Mutating an antibody Fv against a Bacillus DUF3219 family protein

The target is a DUF3219 family protein from Bacillus, or possibly one domain of it: MELLELNGVRLKMYDCKESAGKNGRVISFILKVTSETYHDIAVLLYEKTFEIKVPKRGLDFRGKITNYYTSVTNLYNKDETGDFFVEMTEI

The starting Fv, with its heavy chain (HC) and light chain (LC) each numbered sequentially: VH: QVQLQQSGAELMKPGASVKISCKATGYNEDDSWFAWVKQRPGHGLEWIGEIFADDNEINYNEKFKGKATFTADTSSNTAYMQLSSLTSEDSAVYYCARARDVLLIAPYWGQGTTLTVSS VL: DIQMTQTTSSLSASLGDRVTISCRASQDTFRNINWYQQKPDGTVKLLIYYKGQLYSGVPSRFSGSGSGTDYSLTISNLEQEDIATYFCQQDSTWRATFGGGTKLEIK

Folding the sequences together gives this model.
Amino acid sequence: MELLELNGVRLKMYDCKESAGKNGRVISFILKVTSETYHDIAVLLYEKTFEIKVPKRGLDFRGKITNYYTSVTNLYNKDETGDFFVEMTEI
Amino acid sequence: QVQLQQSGAELMKPGASVKISCKATGYNEDDSWFAWVKQRPGHGLEWIGEIFADDNEINYNEKFKGKATFTADTSSNTAYMQLSSLTSEDSAVYYCARARDVLLIAPYWGQGTTLTVSS
Amino acid sequence: DIQMTQTTSSLSASLGDRVTISCRASQDTFRNINWYQQKPDGTVKLLIYYKGQLYSGVPSRFSGSGSGTDYSLTISNLEQEDIATYFCQQDSTWRATFGGGTKLEIK
Repeated sequence: MELLELNGVRLKMYDCKESAGKNGRVISFILKVTSETYHDIAVLLYEKTFEIKVPKRGLDFRGKITNYYTSVTNLYNKDETGDFFVEMTEI
Repeated sequence: QVQLQQSGAELMKPGASVKISCKATGYNEDDSWFAWVKQRPGHGLEWIGEIFADDNEINYNEKFKGKATFTADTSSNTAYMQLSSLTSEDSAVYYCARARDVLLIAPYWGQGTTLTVSS
Repeated sequence: DIQMTQTTSSLSASLGDRVTISCRASQDTFRNINWYQQKPDGTVKLLIYYKGQLYSGVPSRFSGSGSGTDYSLTISNLEQEDIATYFCQQDSTWRATFGGGTKLEIK
């Protein structure tokens, strides 16, 4: 688990992986949500561009989402968790 | 239902050390983030720092480096803050706080631990 | 560090009133402004996060607004239980800072 900042929002992320893309950095990660936080994360990820900071890795760049999945989960039950699988690419 | 139970009030002499505990119970036990806050009478709230207990990542407010030391025990879901070389300026109420899940905001606060440092 | 300033240290108002508590940051905090309520017994509760998001279970008479460096908490239709000290907080620089607090009293 690592700290991520997206457009000033501090988040816990899991399984962060870095790679190189055509025009710069690519990162992928997992955000784990509940029914209580799903909406906040969905709204955040609807933004077009991101200022991305990962302090542990010294990452500070501007990017966009290039791949995005949710786990097919039923967050109807209050105890359920879901995953946002996100890939972001430097612009 | 996340609850944070802090250890009881402490009366300490200058120069001593004290260790304050914060036990998290309830739903979402996999969350590992704890923050610590100081409040002196007549003063506002001061953020001391935070710990991610799973990987022992620690961020201290520079003002408290050398004063506060964070540790955690993930098996008991308990965070600890040790304050060293106590002075009267360390007399305060100390709070721990915890996030709900993915967002690093602190909706859950402990009841506070009062520390009194006097001769 | 980003300094948070609440210039009004105390307010007095009547039941049913609408009050606004101001908070100014020394630099742009994006949306990382939170509002906390501390009751006289010391209990601390999150009211508003990310400037205007109402935390679950908080009455809708609480609202947050602002942008840039200027932010406010508005409490409409004041009730007796609203006697508390209100703190703004930012954490956009990996180092959280709090305003000095505004103590609300009801006549």

All structures and effects described here come from computation, and none from experiment.

Step 1 pairs HC p.Val102Leu with LC p.Trp94Phe. In CDR-H3, Val102 packs against target Leu11, Leu31, Thr37 and Ile41 and pairs its backbone with that of Lys12. In CDR-L3, Trp94 rests on target Leu3, Lys53 and Pro55. Could these mutations boost binding?

Prediction: no, binding likely stays level. Leu102 keeps the backbone bond and trades packing on Thr37 for Lys12, while Phe94 retains only Pro55. Both mutations are conservative, which may explain the tolerance. The baseline is unchanged.

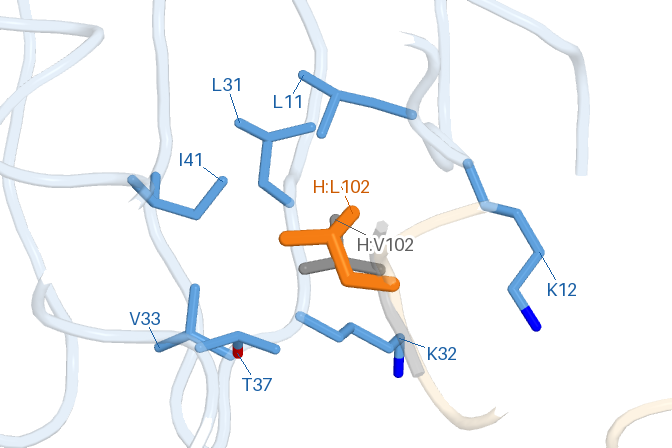
HC p.Val102Leu near target Leu11, Leu31 and Ile41, with the old side chain in gray, the new one in orange and target residues in blue. These views use one predicted model apiece and draw its polar contacts as dashes; the description keeps to bonds found in a majority of the models.

Step 2 makes LC p.Trp94Phe alone, again replacing the ring on target Leu3, Lys53 and Pro55. Is it affinity-enhancing, affinity-reducing or affinity-neutral?

Prediction: affinity-neutral. Phe94 covers the same residues and also meets target Glu5, so a smaller aromatic ring seems sufficient in this setting. The baseline keeps tryptophan.

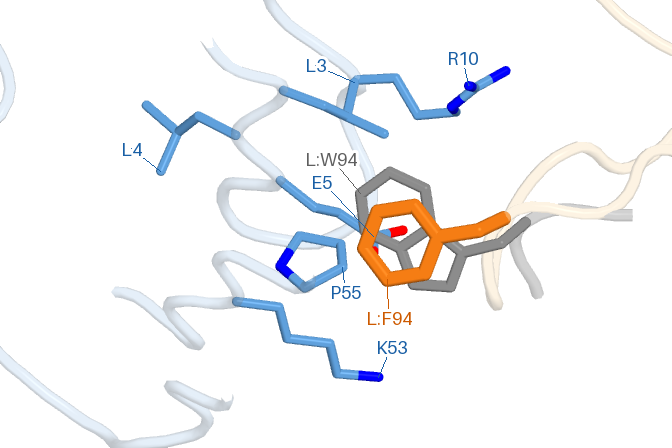
LC p.Trp94Phe near target Leu3, Glu5, Lys53 and Pro55.

Step 3 combines HC p.Glu57Asp and LC p.Phe30Arg. Glu57, in CDR-H2, forms a salt bridge with target Lys56, and Phe30, in CDR-L1, lies against target Asn7. How is the favourability of binding affected?

Prediction: it goes up. The shorter Asp57 only grazes Lys56, but Arg30 forms a salt bridge with target Glu51. A long, positive side chain plausibly suits this polar patch better than a ring, though the mutations are not tested separately. Both enter the baseline.

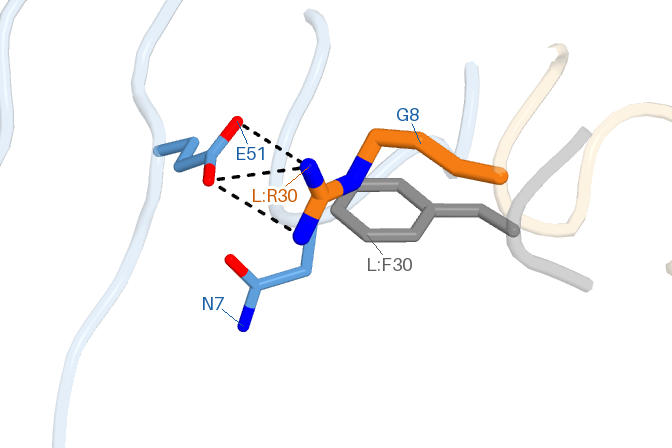
LC p.Phe30Arg near target Asn7, Gly8 and Glu51.

Step 4 brings HC p.Trp33Asp in CDR-H1 and LC p.Gln53Arg in CDR-L2. Neither original residue has a lasting contact with the target. Is the pair harmful or helpful to the complex?

Prediction: helpful. Asp33 packs against target Lys12 and forms a salt bridge with it, and Arg53 bridges to target Asp40. Elsewhere, LC Trp94 settles onto target Arg10, while HC Arg100 loses its bridge to target Glu36. Giving idle positions complementary charges probably explains the gain, and both mutations are kept.

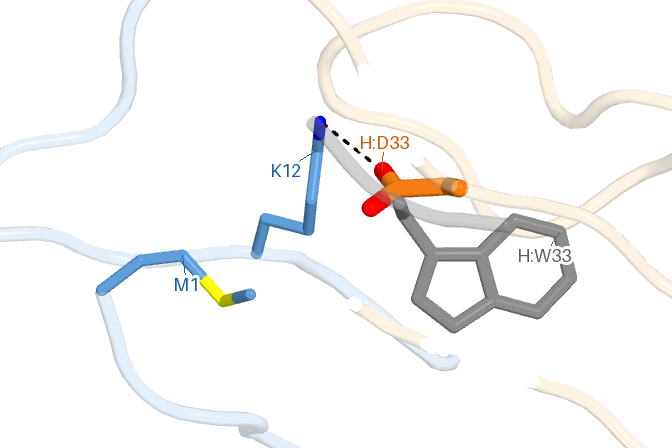
HC p.Trp33Asp near target Met1 and Lys12.

Step 5 is HC p.Asp54Glu, at a CDR-H2 position with no steady hold on the target. Is its effect on affinity enhancing, neutral or detrimental?

Prediction: enhancing. Glu54 makes a salt bridge with target Lys12 and a hydrogen bond to target Tyr14. The charge is the same, so the extra methylene probably matters by bringing the carboxylate within reach. Glu54 joins the baseline.

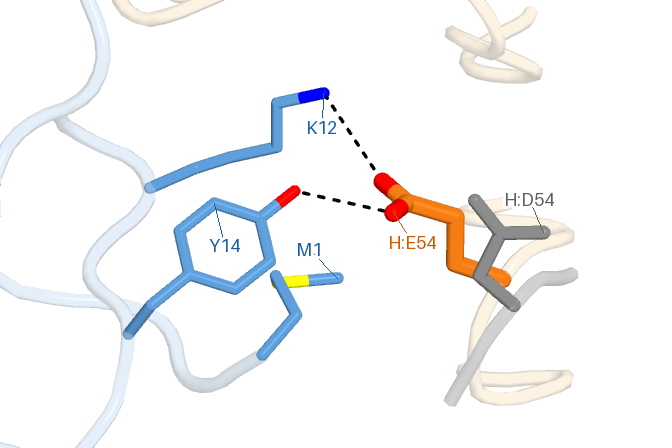
HC p.Asp54Glu near target Met1, Lys12 and Tyr14.

Step 6 tries LC p.Trp94Phe on this baseline, where Trp94 packs against target Leu3, Arg10 and Pro55 and hydrogen-bonds to Glu5. Is binding preserved?

Prediction: no, it is reduced. Phe94 touches only Pro55, and the bond from HC Glu54 to target Tyr14 also goes. Phenylalanine lacks the indole NH, which may matter now that tryptophan donates a hydrogen bond it did not make in steps 1 and 2. Trp94 stays.

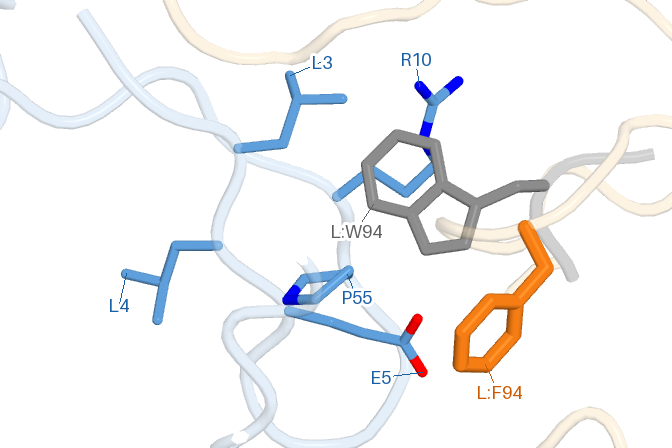
LC p.Trp94Phe near target Leu3, Glu5, Arg10 and Pro55.

Step 7 joins HC p.Glu54Leu with HC p.Leu103Ile. Glu54 engages target Lys12 and Tyr14, while Leu103, in CDR-H3, lies on target Thr37 and Asp40. Could this pair strengthen binding?

Prediction: no, it likely weakens it. Leu54 has no stable contact, and Ile103 shifts to Asp40 and Ile41. Losing the carboxylate is a plausible cause, given step 5, but the isoleucine may contribute. Neither is kept.

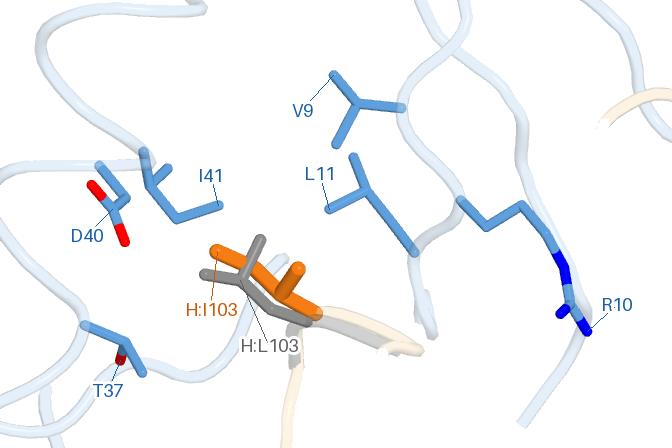
HC p.Leu103Ile near target Thr37, Asp40 and Ile41.

Step 8 is HC p.Leu104Gln in CDR-H3. Leu104 lies along target Arg10, Leu11 and Lys12, with a backbone hydrogen bond to Arg10. Does the mutation enhance affinity, reduce it or leave it alone?

Prediction: it reduces affinity. Gln104 still has a backbone bond to Arg10 but no longer packs on Lys12, and nearby HC Asp101 loses hydrogen bonds to target Lys12 and Thr37. A polar amide probably fits poorly against the hydrocarbon portions of this strand. The baseline keeps leucine.

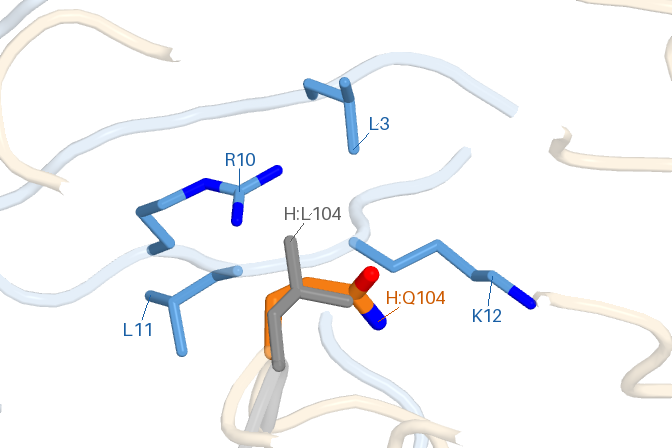
HC p.Leu104Gln near target Arg10, Leu11 and Lys12.

Step 9 makes LC p.Tyr50Trp and LC p.Thr93Val. Tyr50, in CDR-L2, sits on target Val9, while Thr93, in CDR-L3, has no regular partner. What happens to the favourability of binding?

Prediction: it goes down. Trp50 keeps Val9 and adds target Asp40, and Val93 brushes target Glu5 and Arg10. Several hydrogen bonds disappear, including that from LC Trp94 to Glu5. The more hydrophobic side chains may disturb their polar surroundings, but neither can be singled out. Both are dropped.

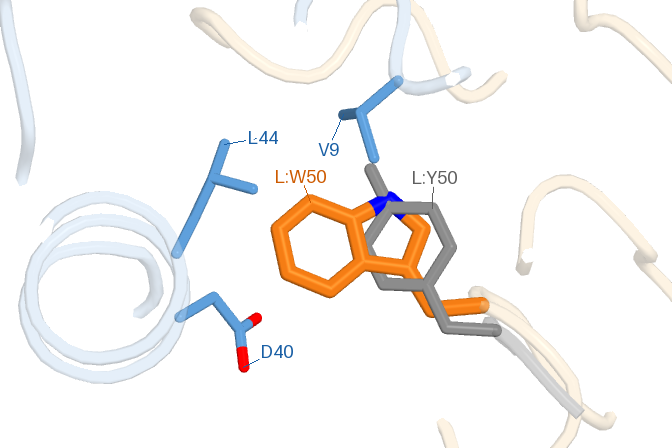
LC p.Tyr50Trp near target Val9, Asp40 and Leu44.

Step 10 couples HC p.Asp55Val with HC p.Tyr108Lys. Asp55, in CDR-H2, packs against target Met1, and Tyr108, in CDR-H3, just skims target Glu36. Do these mutations help or harm the complex?

Prediction: they harm it. Val55 still meets Met1, and Lys108 finds no steady partner. The contacts offer little explanation, although removing an acid near target Lys56 could play a part. The baseline stands.

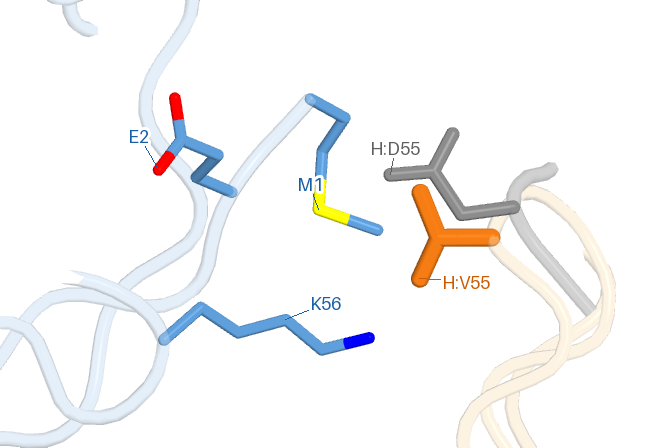
HC p.Asp55Val near target Met1, Glu2 and Lys56.

Step 11 is HC p.Asn28Asp, where the CDR-H1 asparagine makes only glancing contact with target Asp79. Is the effect on affinity enhancing, neutral or detrimental?

Prediction: neutral. Asp28 puts a negative charge near Asp79, but any repulsion seems small, perhaps because water screens this peripheral spot. The mutation is not adopted.

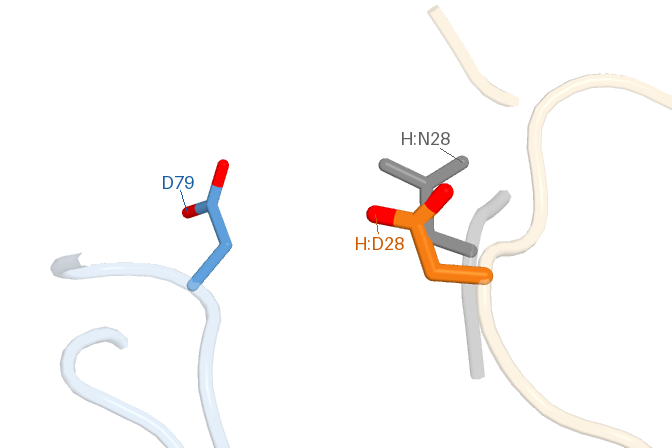
HC p.Asn28Asp near target Asp79.

Step 12 is LC p.Thr93Asn, replacing a CDR-L3 threonine with no consistent target contact. Does the variant preserve binding?

Prediction: binding is preserved and improved. Asn93 has no steady contact either, so the contacts do not explain the gain. An effect on the loop carrying LC Trp94 is conceivable. Asn93 goes into the baseline.

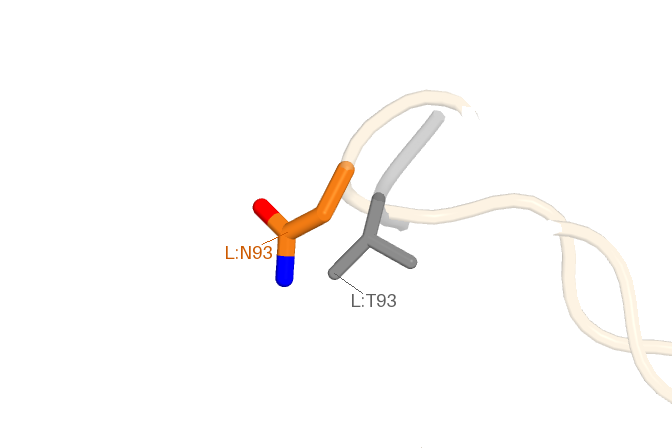
LC p.Thr93Asn, with no target residue close enough to be drawn.

Step 13 is HC p.Leu104Arg. The leucine packs along target Arg10, Leu11 and Lys12 and bonds to Arg10 through its backbone. Could arginine boost binding?

Prediction: no, it likely reduces binding sharply. Arg104 retains the packing and backbone pairing but puts a positive charge beside Lys12. HC Asp33 stops packing on that lysine, and HC Glu54 loses target Met1 and its bond to Tyr14. As in step 8, the site appears to prefer a nonpolar residue, and repulsion probably adds to the cost. Leu104 remains.

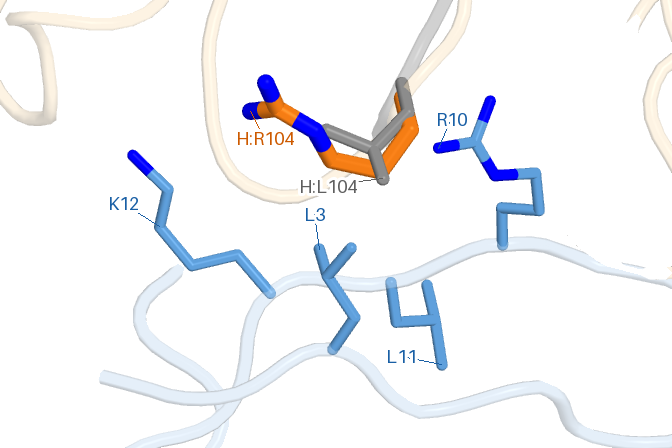
HC p.Leu104Arg near target Arg10, Leu11 and Lys12.

Step 14 applies LC p.Trp94Phe with LC Asn93 in place. Trp94 now packs against target Leu3, Glu5, Arg10 and Pro55, and hydrogen-bonds to Glu5. Is the mutation affinity-enhancing, affinity-reducing or affinity-neutral?

Prediction: strongly affinity-reducing. Phe94 loses Glu5 altogether, and HC Glu54 lets go of target Met1 and Tyr14. This swap is costly only in baselines where tryptophan bonds to Glu5, which suggests that the bond helps seat the wider interface. Tryptophan is retained.

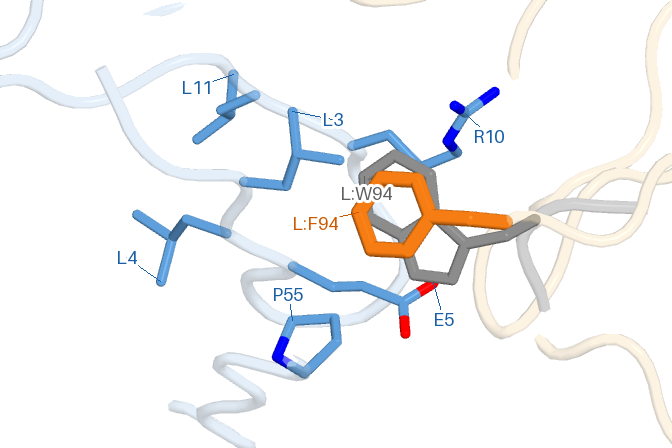
LC p.Trp94Phe near target Leu3, Glu5, Arg10 and Pro55.

Step 15 is LC p.Arg53Tyr, replacing the CDR-L2 arginine that forms a salt bridge with target Asp40. How does the favourability of binding respond?

Prediction: it goes down. Tyr53 merely brushes target Val43, and HC Leu103 slips off target Thr37. An uncharged ring cannot replace the salt bridge, which probably accounts for the loss. Arg53 stays.

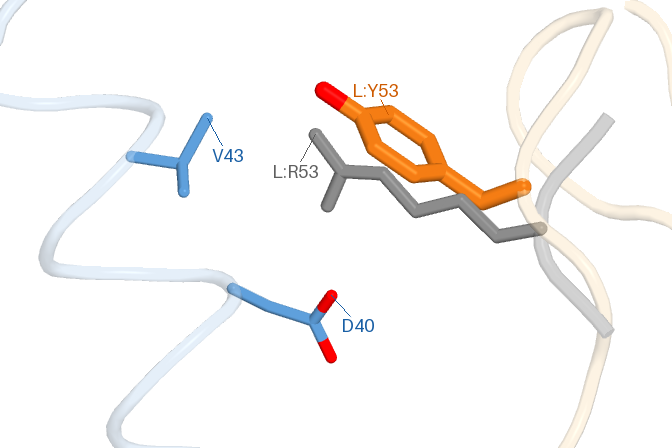
LC p.Arg53Tyr near target Asp40 and Val43.

The best design is the baseline from step 12, which is predicted to bind far better than the start, with a confidently modelled interface. It carries HC p.Trp33Asp, p.Asp54Glu and p.Glu57Asp, together with LC p.Phe30Arg, p.Gln53Arg and p.Thr93Asn.

Its sequence is: VH: QVQLQQSGAELMKPGASVKISCKATGYNEDDSDFAWVKQRPGHGLEWIGEIFAEDNDINYNEKFKGKATFTADTSSNTAYMQLSSLTSEDSAVYYCARARDVLLIAPYWGQGTTLTVSS VL: DIQMTQTTSSLSASLGDRVTISCRASQDTRRNINWYQQKPDGTVKLLIYYKGRLYSGVPSRFSGSGSGTDYSLTISNLEQEDIATYFCQQDSNWRATFGGGTKLEIK

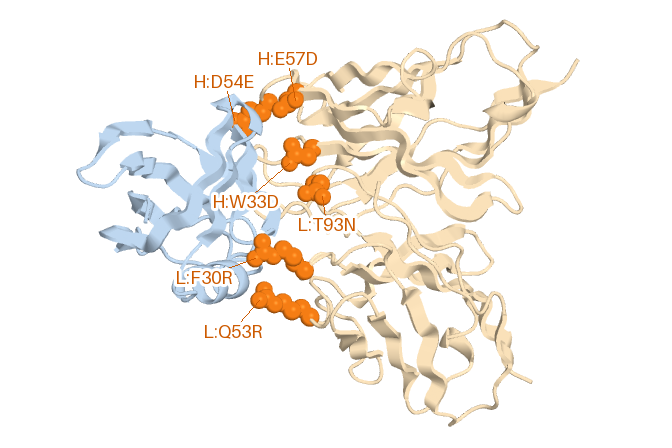
The whole final complex, with the target in pale blue, the binder in pale orange and side chains that differ from the start as orange spheres.

For this target, the predictions favour a nonpolar CDR-H3 core surrounded by matched charges. HC Val102 and Leu104 pair their backbones with the target strand from Arg10 to Lys12. Their side chains, with HC Leu103, cover target Leu11, Leu31, Thr37 and Ile41, while HC Asp101 hydrogen-bonds to target Thr34 and Thr37.

Around that core, the favoured design offers acids to the target's basic residues: HC Asp31 and Asp33 to Lys12, HC Asp55 to Lys56, and LC Asp91 to Arg10. HC position 54 does best with glutamate, which in the final model reaches target Met1 and Tyr14. The target's acids are met by arginines, with LC Arg30 at Glu51, LC Arg31 at Glu47, and LC Arg53 and HC Arg100 at Asp40. LC position 94 favours tryptophan, which can both pack and hydrogen-bond to target Glu5, and asparagine is preferred at LC position 93 for reasons that remain unclear.

The predictions argue against a polar or, especially, a positive side chain at HC position 104, against giving up the charge at LC position 53, and against phenylalanine at LC position 94 once the bond to target Glu5 has formed. A mutation that looks neutral on one baseline can be costly on another.